Refining an antibody Fv against a bacterial cold-shock protein

The target is a bacterial cold-shock protein with this sequence: MPTGTVKWFNPEKGYGAINPDDGSAEVFVHHTSISASGFRNLDEGQAVEYDVTDGPKGPQAENVTSA

The starting design is an antibody Fv, made of a VH and a VL chain: VH: EVQLVESGGGLVQPGGSLRLSCATSGYTLNKGNMHWMRQAPGKGLEWVAGINLRRGSTSYADSVKGRFTISVDKSKNTLYLQMNSLRAEDTAVYYCARLNDDDDDYFGHGLDVWGQGTLVTVSS VL: DIQMTQSPSSLSASVGDRVTITCRASQDIDKVLNWYQQKPGKAPKLLIYYASTLQSGVPSRFSGSGSGTDYTLTISSLQPEDFATYYCQQQLKYPLTFGAGTKVEIK

Predicted structure:
Amino acid sequence: MPTGTVKWFNPEKGYGAINPDDGSAEVFVHHTSISASGFRNLDEGQAVEYDVTDGPKGPQAENVTSA
Amino acid sequence: EVQLVESGGGLVQPGGSLRLSCATSGYTLNKGNMHWMRQAPGKGLEWVAGINLRRGSTSYADSVKGRFTISVDKSKNTLYLQMNSLRAEDTAVYYCARLNDDDDDYFGHGLDVWGQGTLVTVSS
Amino acid sequence: DIQMTQSPSSLSASVGDRVTITCRASQDIDKVLNWYQQKPGKAPKLLIYYASTLQSGVPSRFSGSGSGTDYTLTISSLQPEDFATYYCQQQLKYPLTFGAGTKVEIK
Repeated sequence: MPTGTVKWFNPEKGYGAINPDDGSAEVFVHHTSISASGFRNLDEGQAVEYDVTDGPKGPQAENVTSA
Repeated sequence: EVQLVESGGGLVQPGGSLRLSCATSGYTLNKGNMHWMRQAPGKGLEWVAGINLRRGSTSYADSVKGRFTISVDKSKNTLYLQMNSLRAEDTAVYYCARLNDDDDDYFGHGLDVWGQGTLVTVSS
Repeated sequence: DIQMTQSPSSLSASVGDRVTITCRASQDIDKVLNWYQQKPGKAPKLLIYYASTLQSGVPSRFSGSGSGTDYTLTISSLQPEDFATYYCQQQLKYPLTFGAGTKVEIK
């Protein structure tokens, strides 16, 4: 199960990037892929679990939850 | 001025192979994404494959996975689509297109440059 | 996969009419949606990207709006050269997916 740390997240635009714990390339995260009740945003430095899929701009996160 | 010109289409029997080329000018294939779309006669547009030019990663529609390969030769500034195990349902006009991502909007500007298309006919 | 449902499938309108074409995504695509025009025998042409941003060189009578799952392309005053098929396309996730198209006929 991939894990990583949120590098940045822009709550106004609704997207950001994750630094994977395994050192692989950063992974794009869109707010529509965050699995949470309430507000769908992430904080810089937050530990997360996620699935990785291919996206139009590179690796993209799905099913993002707090670790 | 960016131009894309497809070639390599033609008539082929089921089970056969073709390689499509997309020659580019006015654009260096070193960043952004390139895509192949197809359009069966009288039908809508279908995405076939994409390649991220910086990372070299590829993605395919389920209908072509395992049979088609998208690739780039940067020295020739040319995008390719290798099509193997062709089926009648692969009959279409094939377009290459650019997804330009040279601005700070993460999603880019859509498929802003298209080639003229090349026809592939798969028929007994 | 994100399915794009486009309506109507075809329409006829007179020169000068306001034309509205809709596109619904099967899930929230947060404005990551493009519109294309295709004339018979030609490649598609990008009109609008990111739901509402007009591509350079596209006449101002074309506009786009929407958010979430519901998007609209509007032609404020239809011209004879706007006879074409129009496609929406989402760009948030692979596979990239297009609507089935809307054929606009002048008359």

All structures here are computer models of the Fv with its target, and all binding outcomes are predictions drawn from them, not measurements. At the outset, the Fv has no reliable placement on the target, so its contacts cannot be assigned. Each round compares one replacement with the parent sequence, meaning the best design so far. Residues are numbered sequentially along each chain, not by an antibody scheme.

Round 1. VL Tyr94→Ile exchanges an aromatic ring in CDR-L3, whose contacts are unknown, for a branched aliphatic side chain. Predicted binding is essentially unchanged, and the parent sequence stays. The variant's position is also uncertain, leaving no contacts to interpret.

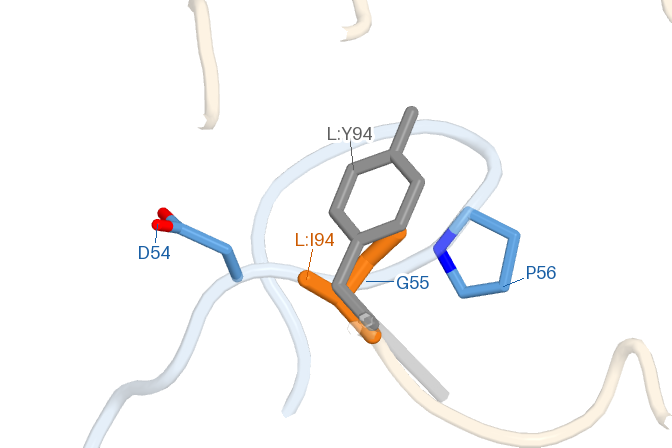
VL Tyr94→Ile, with the old side chain in gray, the new one in orange and target Asp54, Gly55 and Pro56 in blue. In every panel, a dashed line is a polar contact in that particular model; the text follows the consensus of the predictions, so the two can differ.

Round 2. VH Leu99→Phe enlarges a hydrophobic CDR-H3 residue with no established partner. The predicted effect is neutral. The added bulk does not settle the Fv on the target, and leucine stays.

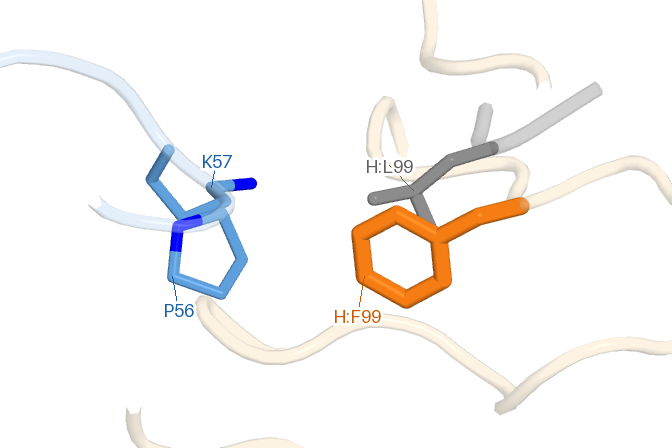
VH Leu99→Phe, with target Pro56 and Lys57.

Round 3. VH Asn52→Asp adds a negative charge to CDR-H2 with little change in shape, at a site whose contacts are undefined. The replacement is predicted to be tolerated, without benefit. The complex remains unresolved, and the parent sequence stands.

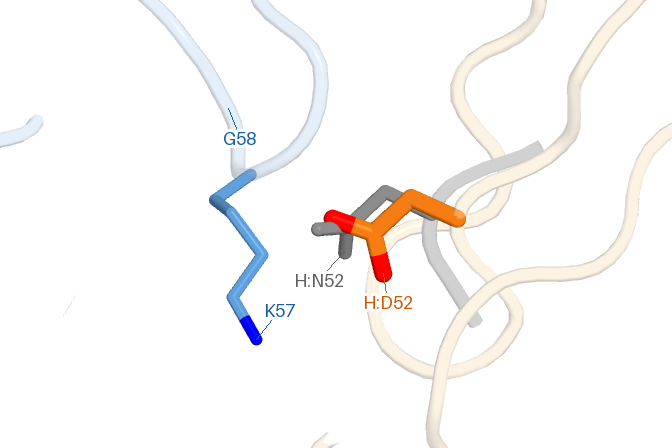
VH Asn52→Asp, with target Lys57 and Gly58.

Round 4. VL Tyr94→Arg puts a flexible, positively charged side chain in place of the CDR-L3 ring, which still has no assigned partner. This variant is expected to be a weaker binder and is dropped. Without a dependable placement for either design, contacts cannot explain the decline.

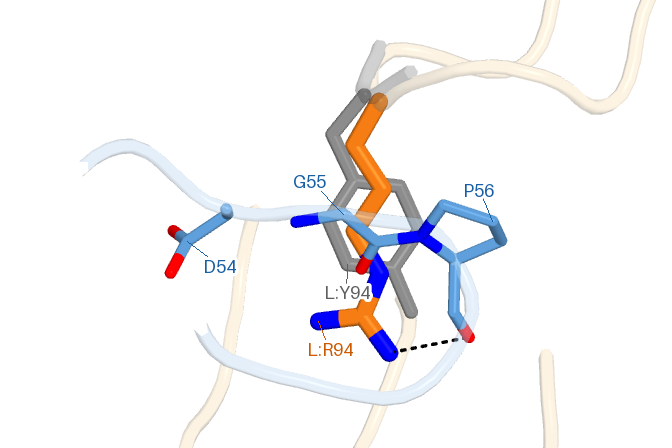
VL Tyr94→Arg, with target Asp54, Gly55 and Pro56.

Round 5. In CDR-H3, VH Asn100→Tyr replaces a small amide of unknown role with a large ring. Predicted binding stays about level. No clear binding arrangement emerges, and asparagine is retained.

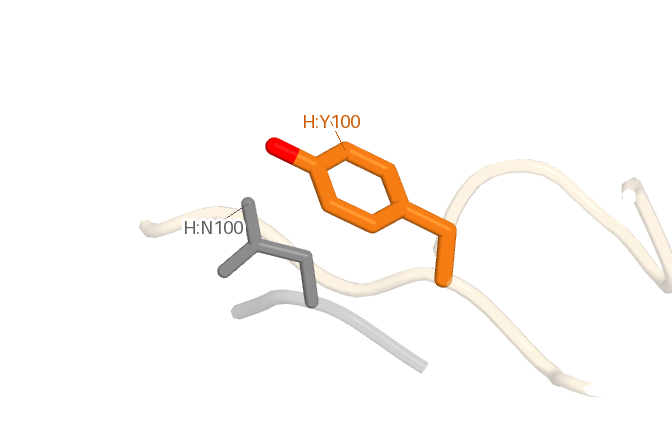
VH Asn100→Tyr, with no target residue near enough to be drawn.

Round 6. VH Tyr106→Gly removes a CDR-H3 side chain whose contacts are undetermined. The predicted effect is negligible, so tyrosine stays. The variant does take up a defined position, with a backbone hydrogen bond between VH Gly106 and target Lys57. Any benefit from that bond may be offset by losing the ring or loosening the loop.

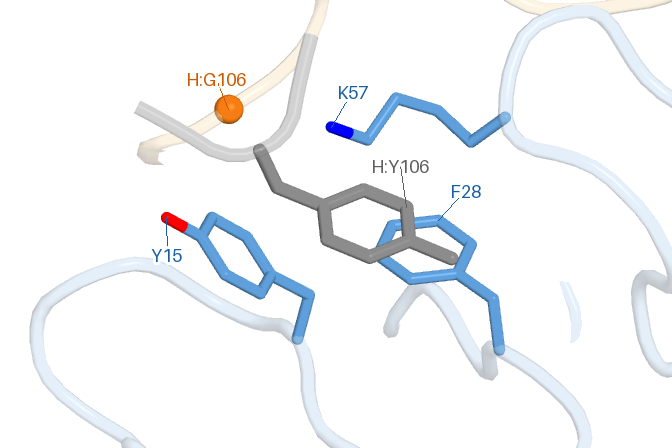
VH Tyr106→Gly, with target Tyr15, Phe28 and Lys57.

Round 7. VL Asp30→Glu lengthens an acidic CDR-L1 residue that has no known partner. Predicted binding is weaker, and the replacement is discarded. A longer acid may suit this site poorly, but the variant cannot be placed well enough to show why.

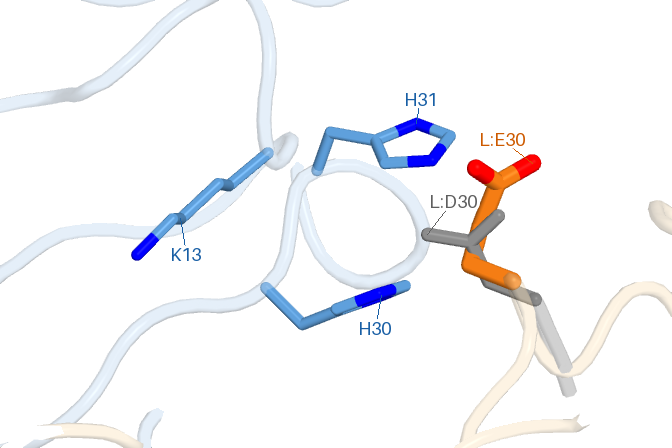
VL Asp30→Glu, with target Lys13, His30 and His31.

Round 8. VH His109→Asp introduces an acid at a CDR-H3 position with undefined contacts. The variant is expected to bind about as well as the parent sequence. Its orientation remains uncertain, and histidine stays.

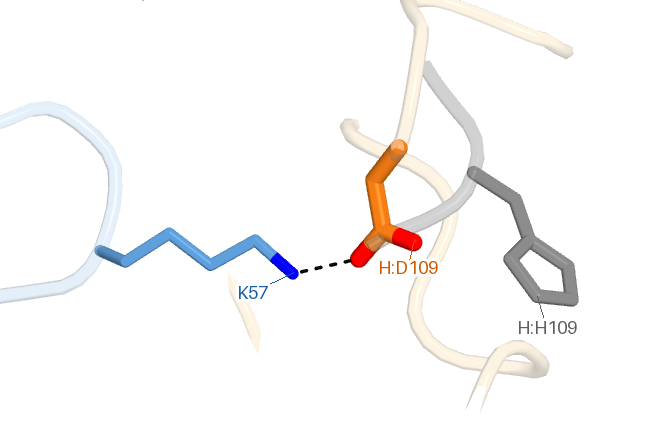
VH His109→Asp, with target Lys57.

Round 9. VH Arg55→Ser trades a long, positive CDR-H2 side chain, its partners unknown, for a small hydroxyl-bearing one. Predicted binding hardly moves. The Fv still lacks a settled position, and arginine is kept.

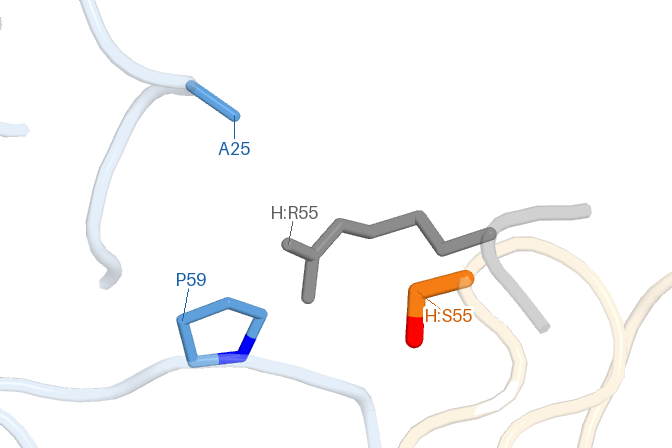
VH Arg55→Ser, with target Ala25 and Pro59.

Round 10. VL Asp30→Thr replaces the CDR-L1 acid, still without assigned contacts, with a neutral polar residue. The predicted effect is positive, and this variant becomes the parent sequence. The Fv now sits in a defined position, where VL Thr30 rests against target His30 and hydrogen-bonds to it. Since glutamate fares worse than aspartate and threonine better, the site seems to prefer a compact, uncharged hydrogen-bonding group to a carboxylate.

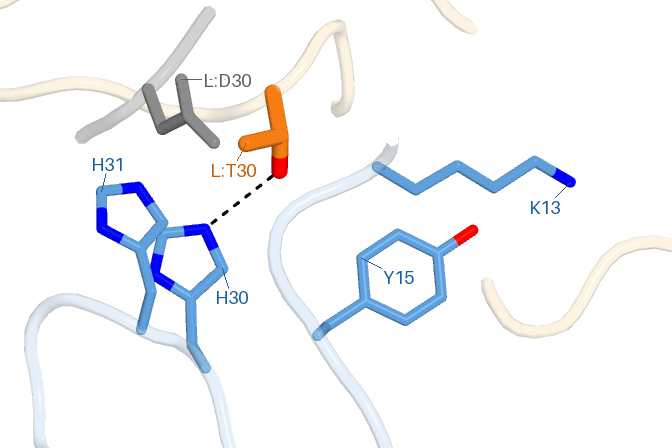
VL Asp30→Thr, with target Lys13, Tyr15, His30 and His31.

Round 11. VH Asn33→Thr alters a CDR-H1 residue that hydrogen-bonds to the backbone of target Pro56. The replacement is predicted to be advantageous and is carried forward. Threonine gives up that bond and only grazes the proline, but VH Asp101 gains a salt bridge with target Lys57. The shorter side chain may let the neighboring CDR-H3 reach this charge, so losing a local bond can be worthwhile.

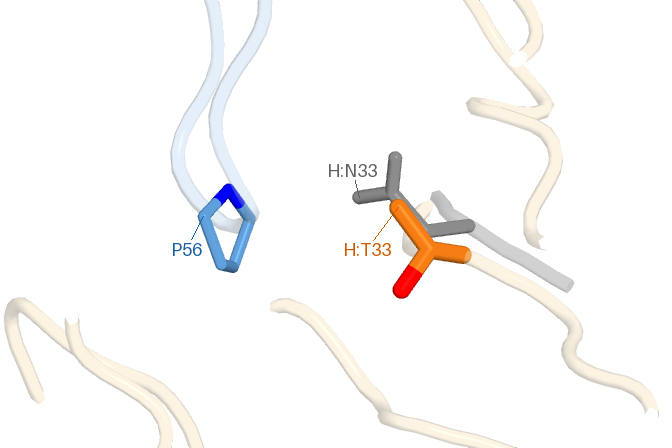
VH Asn33→Thr, with target Pro56.

Round 12. VL Leu96→Trp enlarges a CDR-L3 residue that lies against target Pro56. Predicted binding is much weaker, and leucine stays. The Fv can no longer be placed reliably, possibly because the indole ring is too large for the space that leucine occupies.

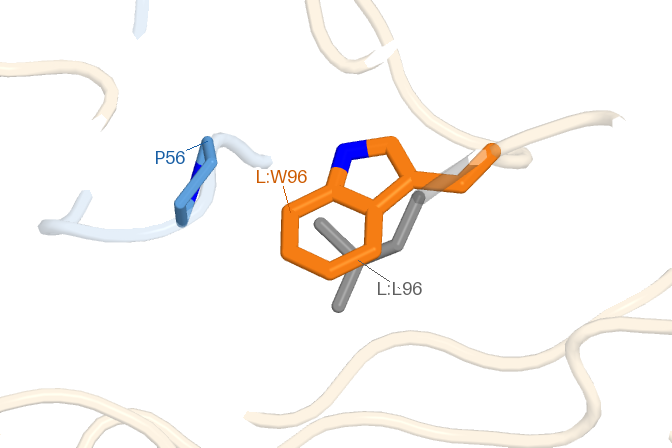
VL Leu96→Trp, with target Pro56.

Round 13. VH Phe107→Leu replaces a CDR-H3 ring nestled against target Tyr15 and Phe28. The predicted effect is negative, so phenylalanine is retained. Leucine still touches both residues, but neighboring VH Tyr106 loses its packing against target Tyr15 while gaining a hydrogen bond to target Glu26. A flat ring probably fits this aromatic patch better and helps hold its neighbor in place.

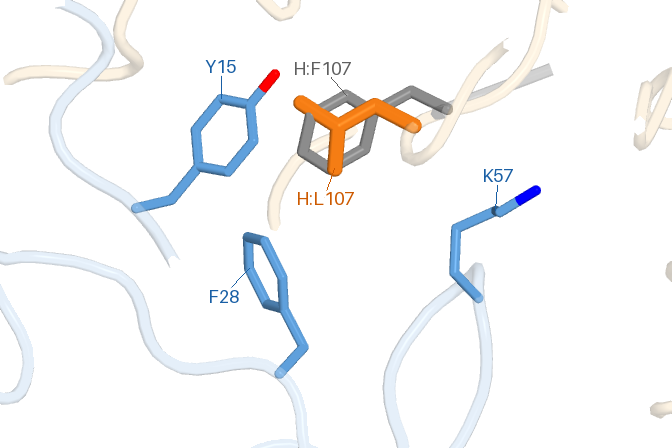
VH Phe107→Leu, with target Tyr15, Phe28 and Lys57.

Round 14. VL Gln91→Trp enlarges a CDR-L3 residue that only brushes target Pro56. The variant is expected to be a much stronger binder and becomes the parent sequence. Tryptophan presses against the proline, VH Asp101 and VH Phe107 gain packing against target Lys57, and VL Tyr50 forms a hydrogen bond to target Tyr15. Aromatic faces pair well with proline rings, and the indole likely fills a gap and tightens the surrounding interface. At VL 96, by contrast, tryptophan displaces a side chain that is already in close contact.

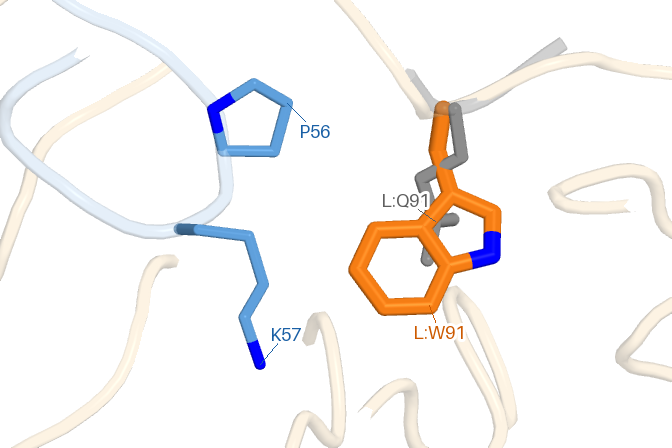
VL Gln91→Trp, with target Pro56 and Lys57.

Round 15. VL Tyr50→Met removes the CDR-L2 ring whose hydroxyl bonds to target Tyr15. The replacement is predicted to be tolerated but offers no advantage, so tyrosine stays. Methionine makes only slight contact with that target residue. Elsewhere, VH Asp101 gains a backbone hydrogen bond with target Lys57 and VH Asp105 a salt bridge with target Lys13, which may make up for the lost bond.

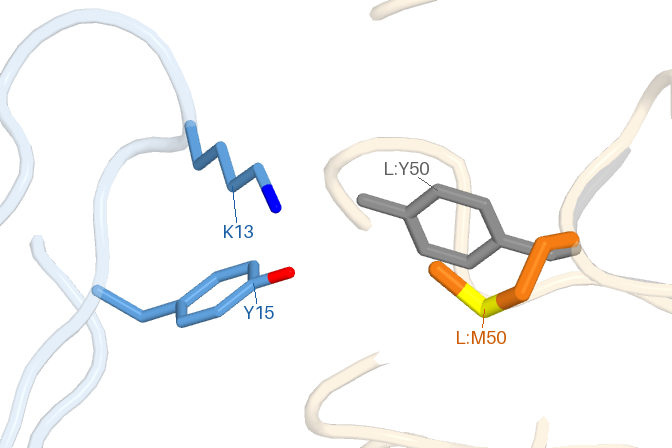
VL Tyr50→Met, with target Lys13 and Tyr15.

Round 16. VL Tyr94→Arg is tried on the current parent sequence, where the tyrosine lies along target Asp54, Gly55 and Pro56. The predicted effect is strongly negative, and the variant is dropped. It has no trustworthy placement, even though arginine could in principle pair with the aspartate. Because isoleucine is tolerated in the starting design while arginine does poorly in both backgrounds, the likely problem is putting charge in place of a nonpolar surface.

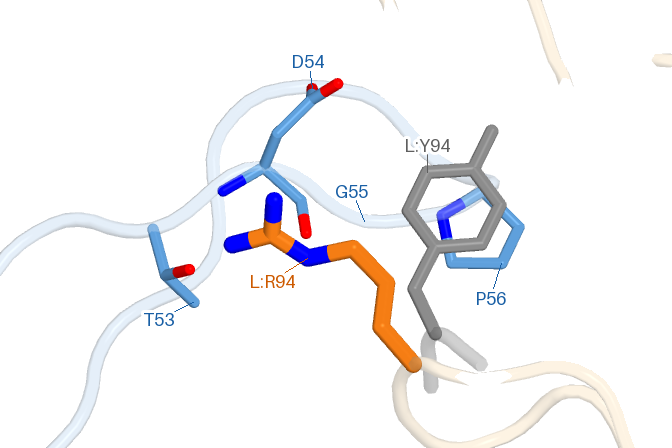
VL Tyr94→Arg laid onto the parent sequence's pose, with target Thr53, Asp54, Gly55 and Pro56.

Round 17. VH Asp101→Gln substitutes a longer, neutral amide for the CDR-H3 acid that sits against target Lys57 and forms a salt bridge with it. Predicted binding is far weaker, so aspartate stays. Glutamine scarcely reaches the lysine. VL Trp91 gains packing against target Lys57, as does VL Leu96 against target Pro56, but these contacts apparently cannot replace the charge pair.

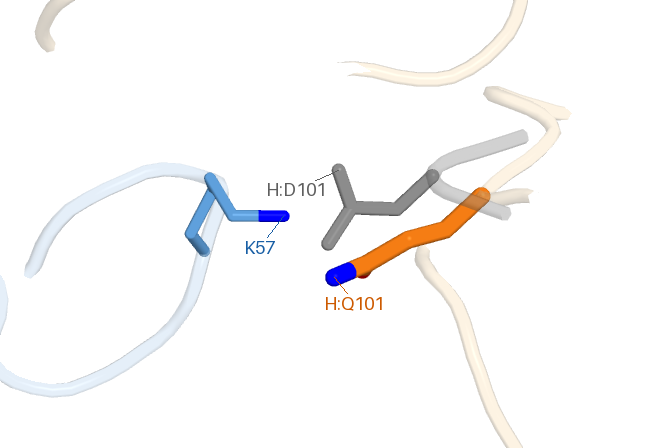
VH Asp101→Gln, with target Lys57.

Round 18. VL Leu92→Lys changes a CDR-L3 residue that tucks against target Phe28 and His30 and makes a backbone hydrogen bond with target Gln60. The replacement is predicted to be severely damaging and is discarded. The Fv loses its defined position, plausibly because burying a charged amine in leucine's place carries a high desolvation cost.

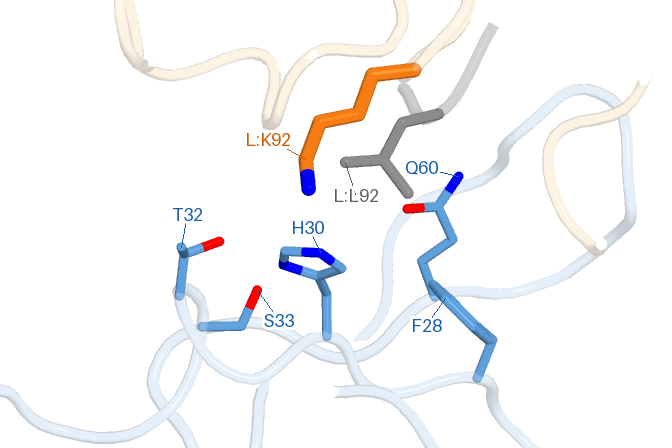
VL Leu92→Lys, with target Phe28, His30, Thr32, Ser33 and Gln60.

The best design overall is the one from round 14, carrying VL Asp30→Thr, VH Asn33→Thr and VL Gln91→Trp. It is expected to be a much stronger binder than the starting design, and its interface is modeled with confidence.

Its sequence is: VH: EVQLVESGGGLVQPGGSLRLSCATSGYTLNKGTMHWMRQAPGKGLEWVAGINLRRGSTSYADSVKGRFTISVDKSKNTLYLQMNSLRAEDTAVYYCARLNDDDDDYFGHGLDVWGQGTLVTVSS VL: DIQMTQSPSSLSASVGDRVTITCRASQDITKVLNWYQQKPGKAPKLLIYYASTLQSGVPSRFSGSGSGTDYTLTISSLQPEDFATYYCQQWLKYPLTFGAGTKVEIK

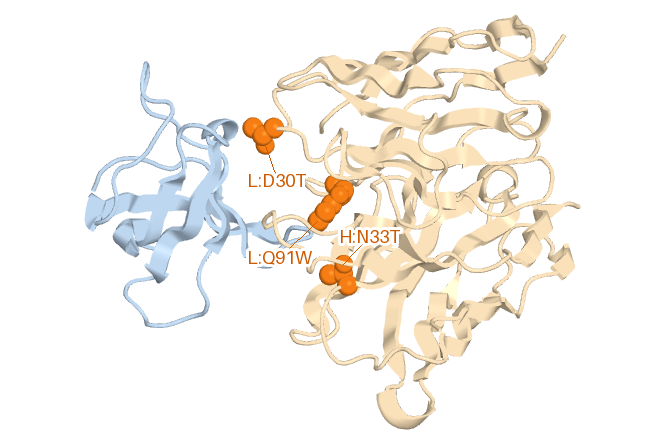
The whole final complex, with the target in pale blue, the binder in pale orange and the side chains that differ from the start as orange spheres.

The predictions favor a binder that grips the target loop around Pro56 and Lys57 with both nonpolar surface and complementary charge. That means a large aromatic ring at VL 91 against the proline, an uncharged packing residue such as tyrosine at VL 94, and aspartate at VH 101 to pair with the lysine. Threonine at VH 33 appears to help this pairing indirectly.

On the target patch formed by Tyr15, Phe28 and His30, the predictions favor an aromatic ring at VH 107, a hydrophobic side chain such as leucine at VL 92, and a small, neutral hydrogen-bonding residue at VL 30. VH Tyr106 and VL Tyr50 also touch this patch, although each tolerates a replacement, the former tested only in the starting design. Further polar contacts link VH Ser57 and Ser59 to target Asp54, VL Gln27 to target Thr32, VL Asp28 to target His31, and VL Lys93 to target Glu62, but their importance is untested.

The changes predicted to weaken binding, and so best avoided, are positive charge at VL 92 or VL 94, a longer acid at VL 30, tryptophan's bulk at VL 96, and loss of the VH 107 ring or the VH 101 charge.